# Tuning a minibinder against a GIY-YIG nuclease, mutation by mutation

A phenylalanine sits on a helix of our target, a GIY-YIG nuclease family protein from Austwickia, offering its aromatic ring to a binding partner. Facing it is a 94-residue helical minibinder. All structures and binding outcomes here are computed predictions, and none has been measured in an experiment.

Target sequence: MTGHVGEHPYRGFTPRAGIYSITCQRTGKTYVGCTDHLVGAMNGHRFKLANGMHPNRVMQADYDAYGDTAFDYSIHDEIAAEEYADTSIADLDALRDLWVDQLGLDEGRTY

Starting binder: SEEEEEEKEELIRVAFYFLGYYNAAEELLEEIIEEIKAAGSITEEHEKRLEKLRKNFRKAVRNLLSELAELAKGKSPAVQELYEEIKEEYEKYL

Modelled complex:
């Protein structure tokens, strides 16, 4: 449901896909996500947290307790613009799983 | 020029923040609608959440337009024209 990308006045721009993480510095918990639109996904998380309506209830509780400044957003992998059309969601999911392993996350440290 | 193209690309990159805000707001609106359907009527709590969502989305759009205006400030006519096109489109949501 990203039907607005093709309607923007900047038709030559290709969104960056990739793997990102969101870490609460106070609790040490990390969310790892993959997306075909990195900037949109991360801004979307911020917006949902600020509204008090984030679907990850543990993340929302940490946001309510510690505020936005406790959360660190990082990009781990970006898909080059020229490779974007060939990237599937399954490929992104596999890359996300590799980053979960690379970051050493277990159930107690993930959102 | 190369500098002009880089400035236009930066403007476009920042403008894409709108898509993140729009998609997130749409998701939250859909969740509230489903709660209204499950409750069988709109409650005062639903109304408060809808108003907060609308207010927060408009605030995000206004902040984004301010950032875009600052990026275009003092740039070539082509960069300023791109900003005005984006502004005209996004103001429809205010």
């Amino acid at each position: 449901m990203t039907g607005h990308v093709g309607e923007h006045p900047y038709r030559g721009f290709t969104p960056r896909a990739g793997i990102y993480s969101i870490t609460c510095q106070r609790t040490g918990k990390t969310y790892v996500g993959c997306t075909d639109h990195l900037v949109g996904a991360m801004n979307g998380h911020r917006f949902k947290l600020a509204n008090g309506m984030h679907p990850n209830r543990v993340m929302q509780a940490d946001y309510d307790a510690y505020g936005d400044t406790a959360f660190d957003y990082s990009i781990h992998d970006e898909i080059a613009a020229e490779e974007y059309a060939d990237t599937s969601i399954a490929d992104l999911d596999a890359l996300r799983d590799l980053w979960v392993d690379q970051l050493g996350l277990d159930e107690g440290r993930t959102y | 020029s190369e500098e002009e193209e880089e400035e236009k690309e930066e403007l476009i990159r920042v403008a894409f923040y709108f898509l993140g805000y729009y998609n997130a707001a749409e998701e939250l609106l859909e969740e509230i609608i489903e709660e209204i359907k499950a409750a069988g009527s709109i409650t005062e709590e639903h109304e408060k959440r809808l108003e907060k969502l609308r207010k927060n989305f408009r605030k995000a759009v206004r902040n984004l337009l301010s950032e875009l205006a600052e990026l275009a400030k003092g740039k070539s006519p082509a960069v300023q024209e791109l900003y005005e096109e984006i502004k005209e489109e996004y103001e429809k949501y205010l």

That phenylalanine is the target's F47. In the starting design it is surrounded by Y21, A24, A25 and L28 from the binder's first helix, and by L53, N56 and F57 from its second. An earlier stretch of the first helix lies against target loops carrying Y10, F13 and H37.

A script chooses the mutations. Each step is made on the best design so far, the current lead, and is compared with it.

## 1. What does L28A do in the first helix?

Result: A large predicted loss, so the starting design remains the current lead.

The binder's L28 rests against the target's F47, K48, N51 and M53. Leucine suits this patch, where an aromatic ring, a methionine and the carbon stem of a lysine all offer nonpolar surface. With alanine, the binder cannot be placed reliably on the target. A lone methyl group probably leaves too much of the patch uncovered.

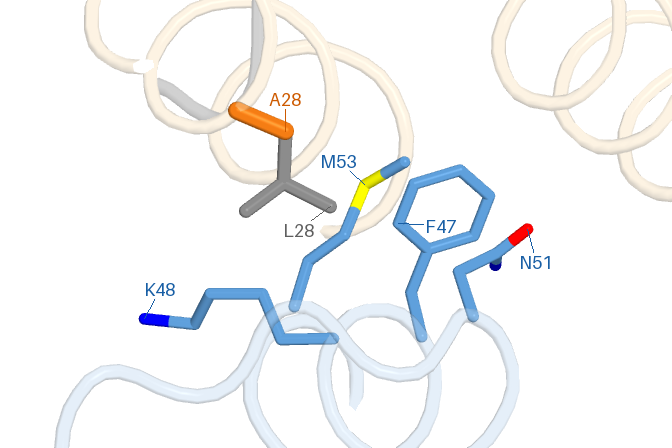
L28A beside the target's F47, K48, N51 and M53, with the old side chain in gray, the new one in orange and target residues in blue. Dashes in these pictures mark polar contacts in a single prediction; some don't hold up in repeat predictions, and the text doesn't count them.

## 2. How do F16S and K59G fare together?

Result: The pair ranks better, and both mutations enter the current lead.

In the first helix, F16 lies against the target's H8, Y10, F13, P15 and H37. The much smaller serine keeps only the contact with F13. Binder position 59, in the second helix, has no consistent contact as either lysine or glycine.

Perhaps the bulky ring fits awkwardly among these loops, but the contacts do not explain the gain, and neither mutation can be credited alone.

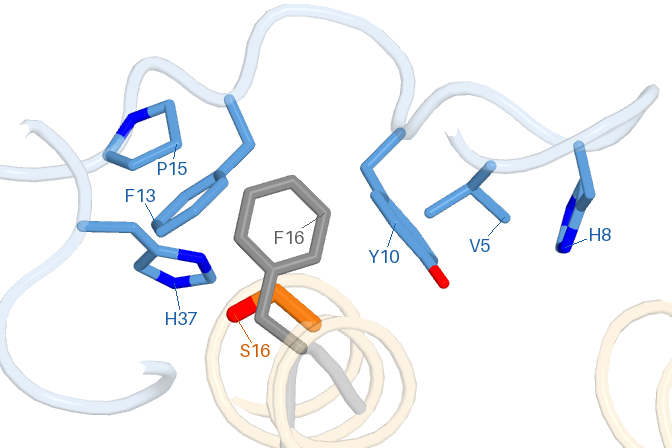
F16S with the target's V5, H8, Y10, F13, P15 and H37.

## 3. What happens when E30Q removes a charge?

Result: The ranking is about the same, and the mutation is not kept.

Neither glutamate nor its neutral counterpart, glutamine, engages the target from this first-helix position. Elsewhere, the binder's K52 loses a hydrogen bond to the backbone of the target's N51, apparently at little cost.

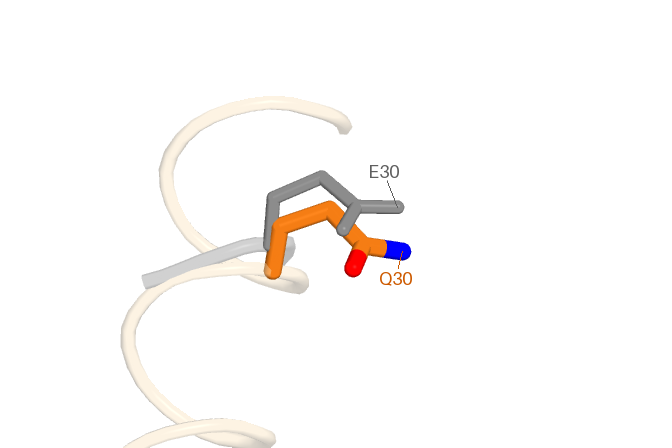
E30Q, with no target residue near enough to draw.

## 4. How does the second helix respond to E44P?

Result: There is no clear predicted gain or loss, so the current lead keeps E44.

Binder position 44 makes no lasting contact with the target before or after. Proline often disrupts helices, but it is easier to accommodate near a helix's beginning, which may be why it is tolerated here. The binder's E27 also stops touching the target's K48, with no evident penalty.

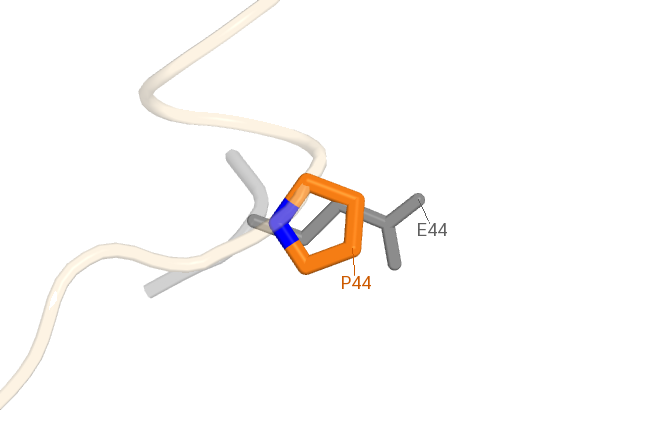
E44P, which has no target residue within drawing distance.

## 5. Does R13L change the ranking?

Result: The variant ranks about level with the current lead, and arginine stays.

The binder's R13, in the first helix, only grazes the target's F13, whereas leucine settles against the ring. That is a natural hydrophobic pairing, but contact between the binder's E27 and the target's K48 disappears. The two effects may cancel, or both may be minor.

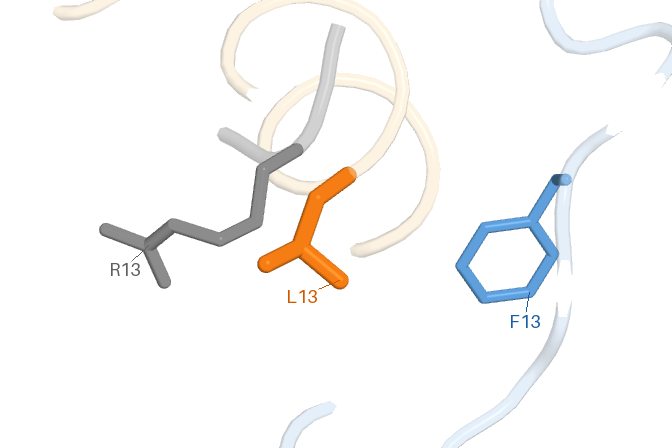
R13L next to the target's F13.

## 6. What comes of introducing a ring with L28F?

Result: This design ranks far worse and is set aside.

Leucine's fit against the target's F47, K48, N51 and M53 gives way to a complex with no dependable arrangement. Phenylalanine is also hydrophobic, but it is larger, flatter and more rigid. Together with L28A, this suggests that the patch selects for size and shape, with alanine too small and phenylalanine too bulky.

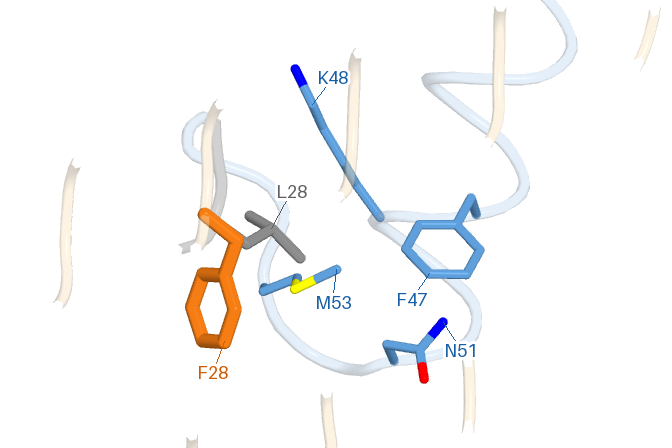
L28F among the target's F47, K48, N51 and M53.

## 7. What about the opposite exchange, F18L?

Result: It brings a predicted loss, and the current lead retains F18.

Neither residue holds a steady contact with the target from this first-helix position, yet the interface shifts. The binder's S16 loses the target's F13, while the target's R11 gains a contact with binder I86 and a salt bridge to binder E89.

The effect seems indirect, perhaps a change in how the binder's helices sit together. New contacts, even a salt bridge, do not guarantee a better ranking.

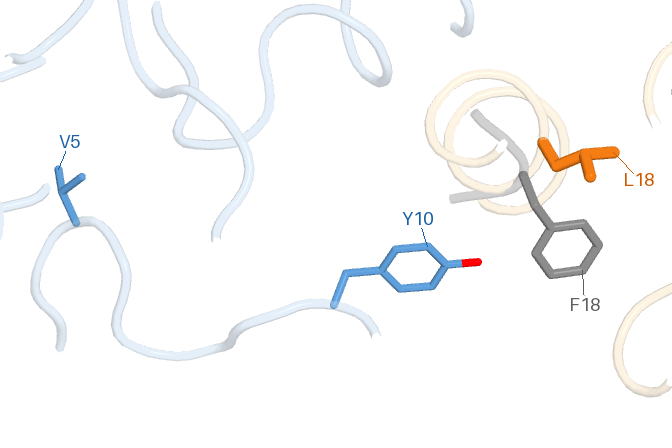
F18L with the target's V5 and Y10.

## 8. How does F18M compare at the same position?

Result: Essentially a tie, which leaves the current lead unchanged.

Methionine, like phenylalanine, forms no persistent target contact here. Since it is tolerated, the loss with leucine is unlikely to reflect a need for an aromatic ring. A flexible, unbranched chain may adapt to the space phenylalanine occupies more easily than branched leucine can.

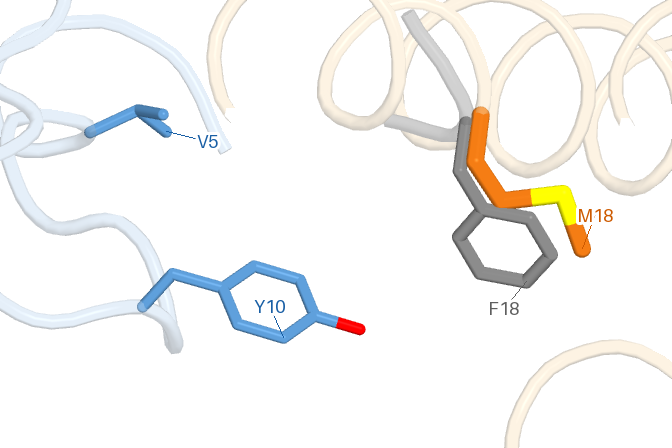
F18M with the target's V5 and Y10.

## 9. What is the combined effect of A24Y and I32F?

Result: The predicted loss is large, and neither mutation is carried forward.

Both positions lie in the first helix. The binder's A24 nestles against the target's G44, F47 and K48, while I32 touches the target's M53. With both enlarged, the prediction settles on no trustworthy binding mode.

Glycine has no side chain, so the target's G44 allows a close approach that tyrosine could obstruct. The new ring at binder position 32 could also be responsible, and this step cannot separate the two.

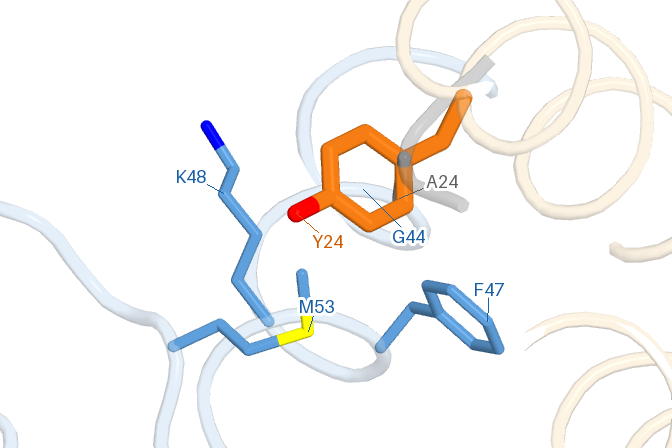
A24Y facing the target's G44, F47, K48 and M53.

## 10. Does the small change A15V matter?

Result: A predicted gain, and V15 becomes part of the current lead.

Although the binder's A15 touches the target's Y10 in the starting design, by now this first-helix position has no regular target contact, and valine adds none. The differences appear elsewhere. The target's N43 gains a backbone hydrogen bond with the binder's Y17 and a hydrogen bond with its Y21.

Meanwhile, binder L19 and E27 lose their packing against target H37 and K48, respectively, and binder K52 loses its hydrogen bond to the backbone of target N51. Valine's extra bulk may nudge the helix into a position that favors N43.

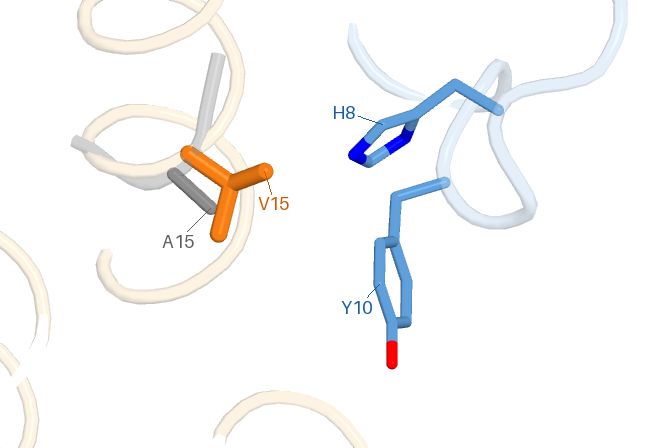
A15V with the target's H8 and Y10.

## 11. What follows from adding a charge with A24K?

Result: The variant ranks far worse, so alanine stays.

The close fit of the binder's A24 against the target's G44, F47 and K48 is lost, and no convincing docked arrangement replaces it. This time position 24 changes alone. Lysine is probably too long for the gap between the helices, and its positive charge may be unwelcome beside the target's K48. Crowding would also fit the earlier result involving A24Y.

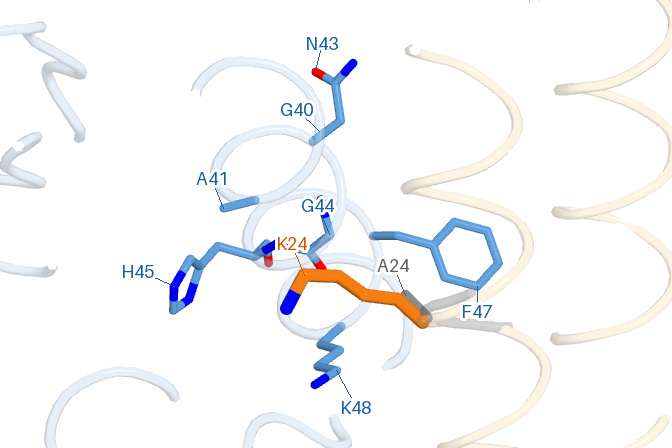
A24K laid onto the earlier design's pose, with the target's G40, A41, N43, G44, H45, F47 and K48.

## 12. What does S41E do in a binder loop?

Result: The ranking holds roughly steady, and the mutation is not adopted.

Neither serine nor glutamate makes a sustained contact with the target from this loop. The added negative charge presumably faces solvent, where it would have little influence on the interface.

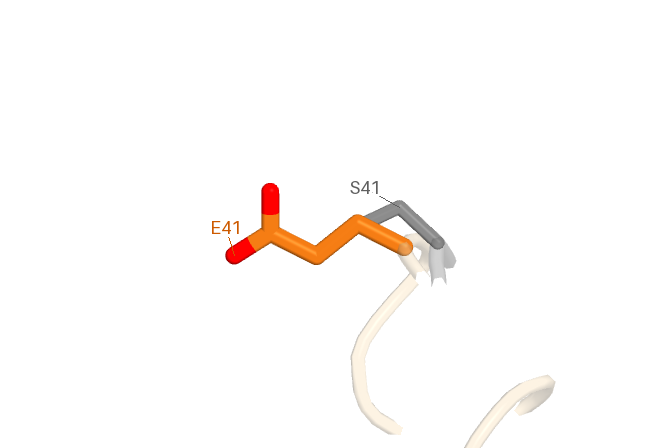
S41E, with no target residue close enough to show.

## 13. Where do Y17K and A24N take the design?

Result: To a large predicted loss, and both are discarded.

In the current lead, Y17 touches the target's H37 and V39 and has a backbone hydrogen bond with N43. Further along the first helix, A24 meets the target's G44, F47 and K48. The double mutant has no well-defined position on the target.

Asparagine is larger and more polar than alanine, so A24K makes position 24 a reasonable suspect. Lysine at 17 is not tested alone, however, and may contribute.

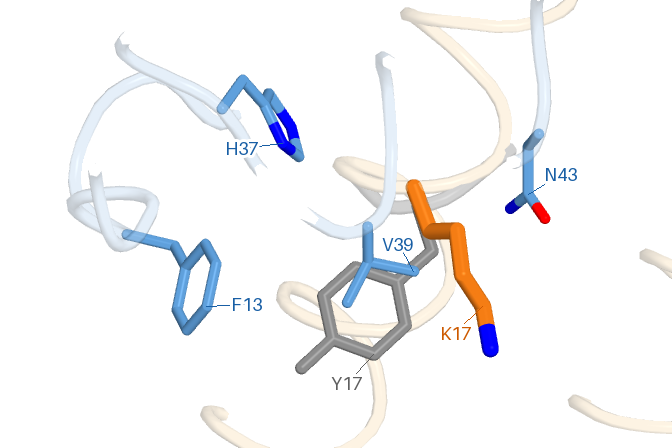
Y17K superimposed on the earlier design's pose, near the target's F13, H37, V39 and N43.

## 14. How does Y17D fare on its own?

Result: It ranks better, and the current lead takes on D17.

Aspartate preserves the contact with the target's V39 and the backbone hydrogen bond with N43. Where tyrosine simply leans on the target's H37, aspartate forms a hydrogen bond to it. A carboxylate is a good acceptor for a histidine ring's NH, which plausibly explains the gain.

The improvement comes even though binder E31 loses contact with target M53, and binder L82 with target Y10.

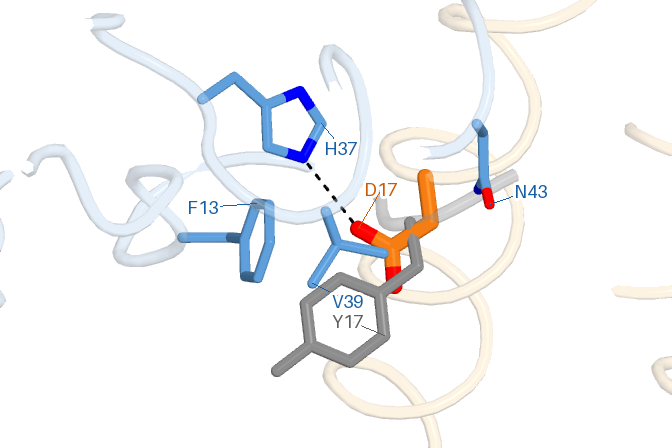
Y17D beside the target's F13, H37, V39 and N43.

## 15. What happens when G20I adds a side chain?

Result: A large predicted loss follows, and glycine is retained.

The binder's G20, in the first helix, only brushes the target's G40 and G44. That might look like an empty space to fill, yet with isoleucine the binder's placement becomes uncertain. More likely, glycines facing glycines let the two backbones approach closely, and a branched side chain forces them apart.

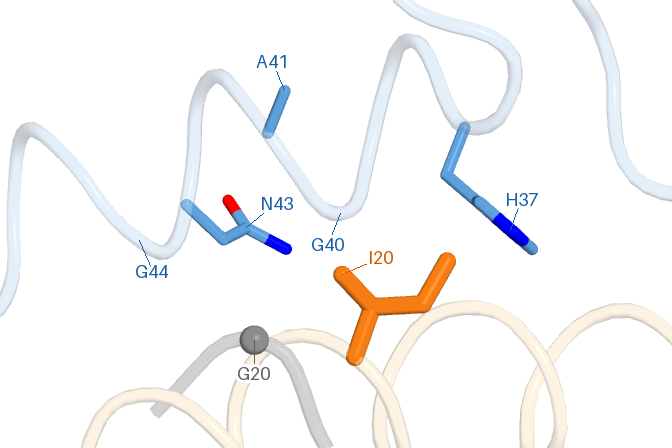
G20I opposite the target's H37, G40, A41, N43 and G44.

## 16. What is the effect of the polar substitution I12Q?

Result: There is no appreciable change in ranking, so I12 stays.

Isoleucine at this first-helix position lies against the target's Y10 and F13. Glutamine keeps Y10, gives up F13, and both touches the target's P9 and hydrogen bonds to its backbone. The polar interaction may compensate for the lost hydrophobic contact.

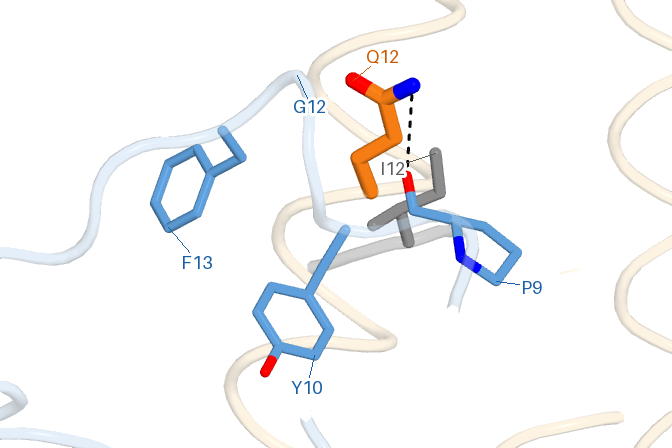
I12Q with the target's P9, Y10, G12 and F13.

## The resulting design

The best design overall is the one from step 14, carrying A15V, F16S, Y17D and K59G. It ranks far better than the start, and its interface is predicted with confidence.

Final binder: SEEEEEEKEELIRVVSDFLGYYNAAEELLEEIIEEIKAAGSITEEHEKRLEKLRKNFRGAVRNLLSELAELAKGKSPAVQELYEEIKEEYEKYL

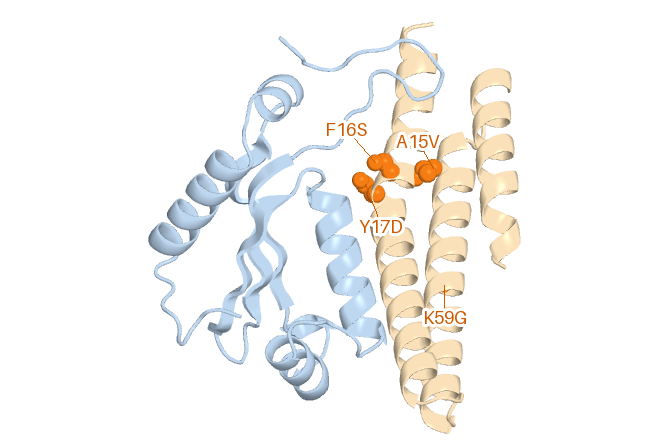
The whole final complex, with the target in pale blue, the binder in pale orange and side chains that differ from the start as orange spheres.

## What this target wants from a binder

The predictions favor a largely hydrophobic cradle for the target's F47, built from binder Y21, A24, A25, L28, L53 and F57, with I32 covering the target's M53 alongside. Of these, only positions 24 and 28 are mutated individually. Position 28 favors leucine, with large predicted losses for both alanine and phenylalanine.

Opposite the target's G40 and G44, the predictions favor very small residues: glycine at binder position 20 and alanine at 24. Around this center they favor well-placed polar groups. Binder D17 hydrogen bonds to target H37, Y21 to target N43 and N56 to target N51, while E27 forms a salt bridge with target K48.

The edge facing the target's Y10 and F13 appears more forgiving. Binder positions 12 and 13 accept both the polar and nonpolar residues tried, and serine serves at 16, at least alongside K59G. Residues without direct contacts matter too: valine ranks above alanine at 15, and phenylalanine or methionine is preferable to leucine at 18.

The changes the predictions most clearly disfavor are resizing L28 and putting a bulky or long, charged side chain where G20 and A24 meet the target's helix.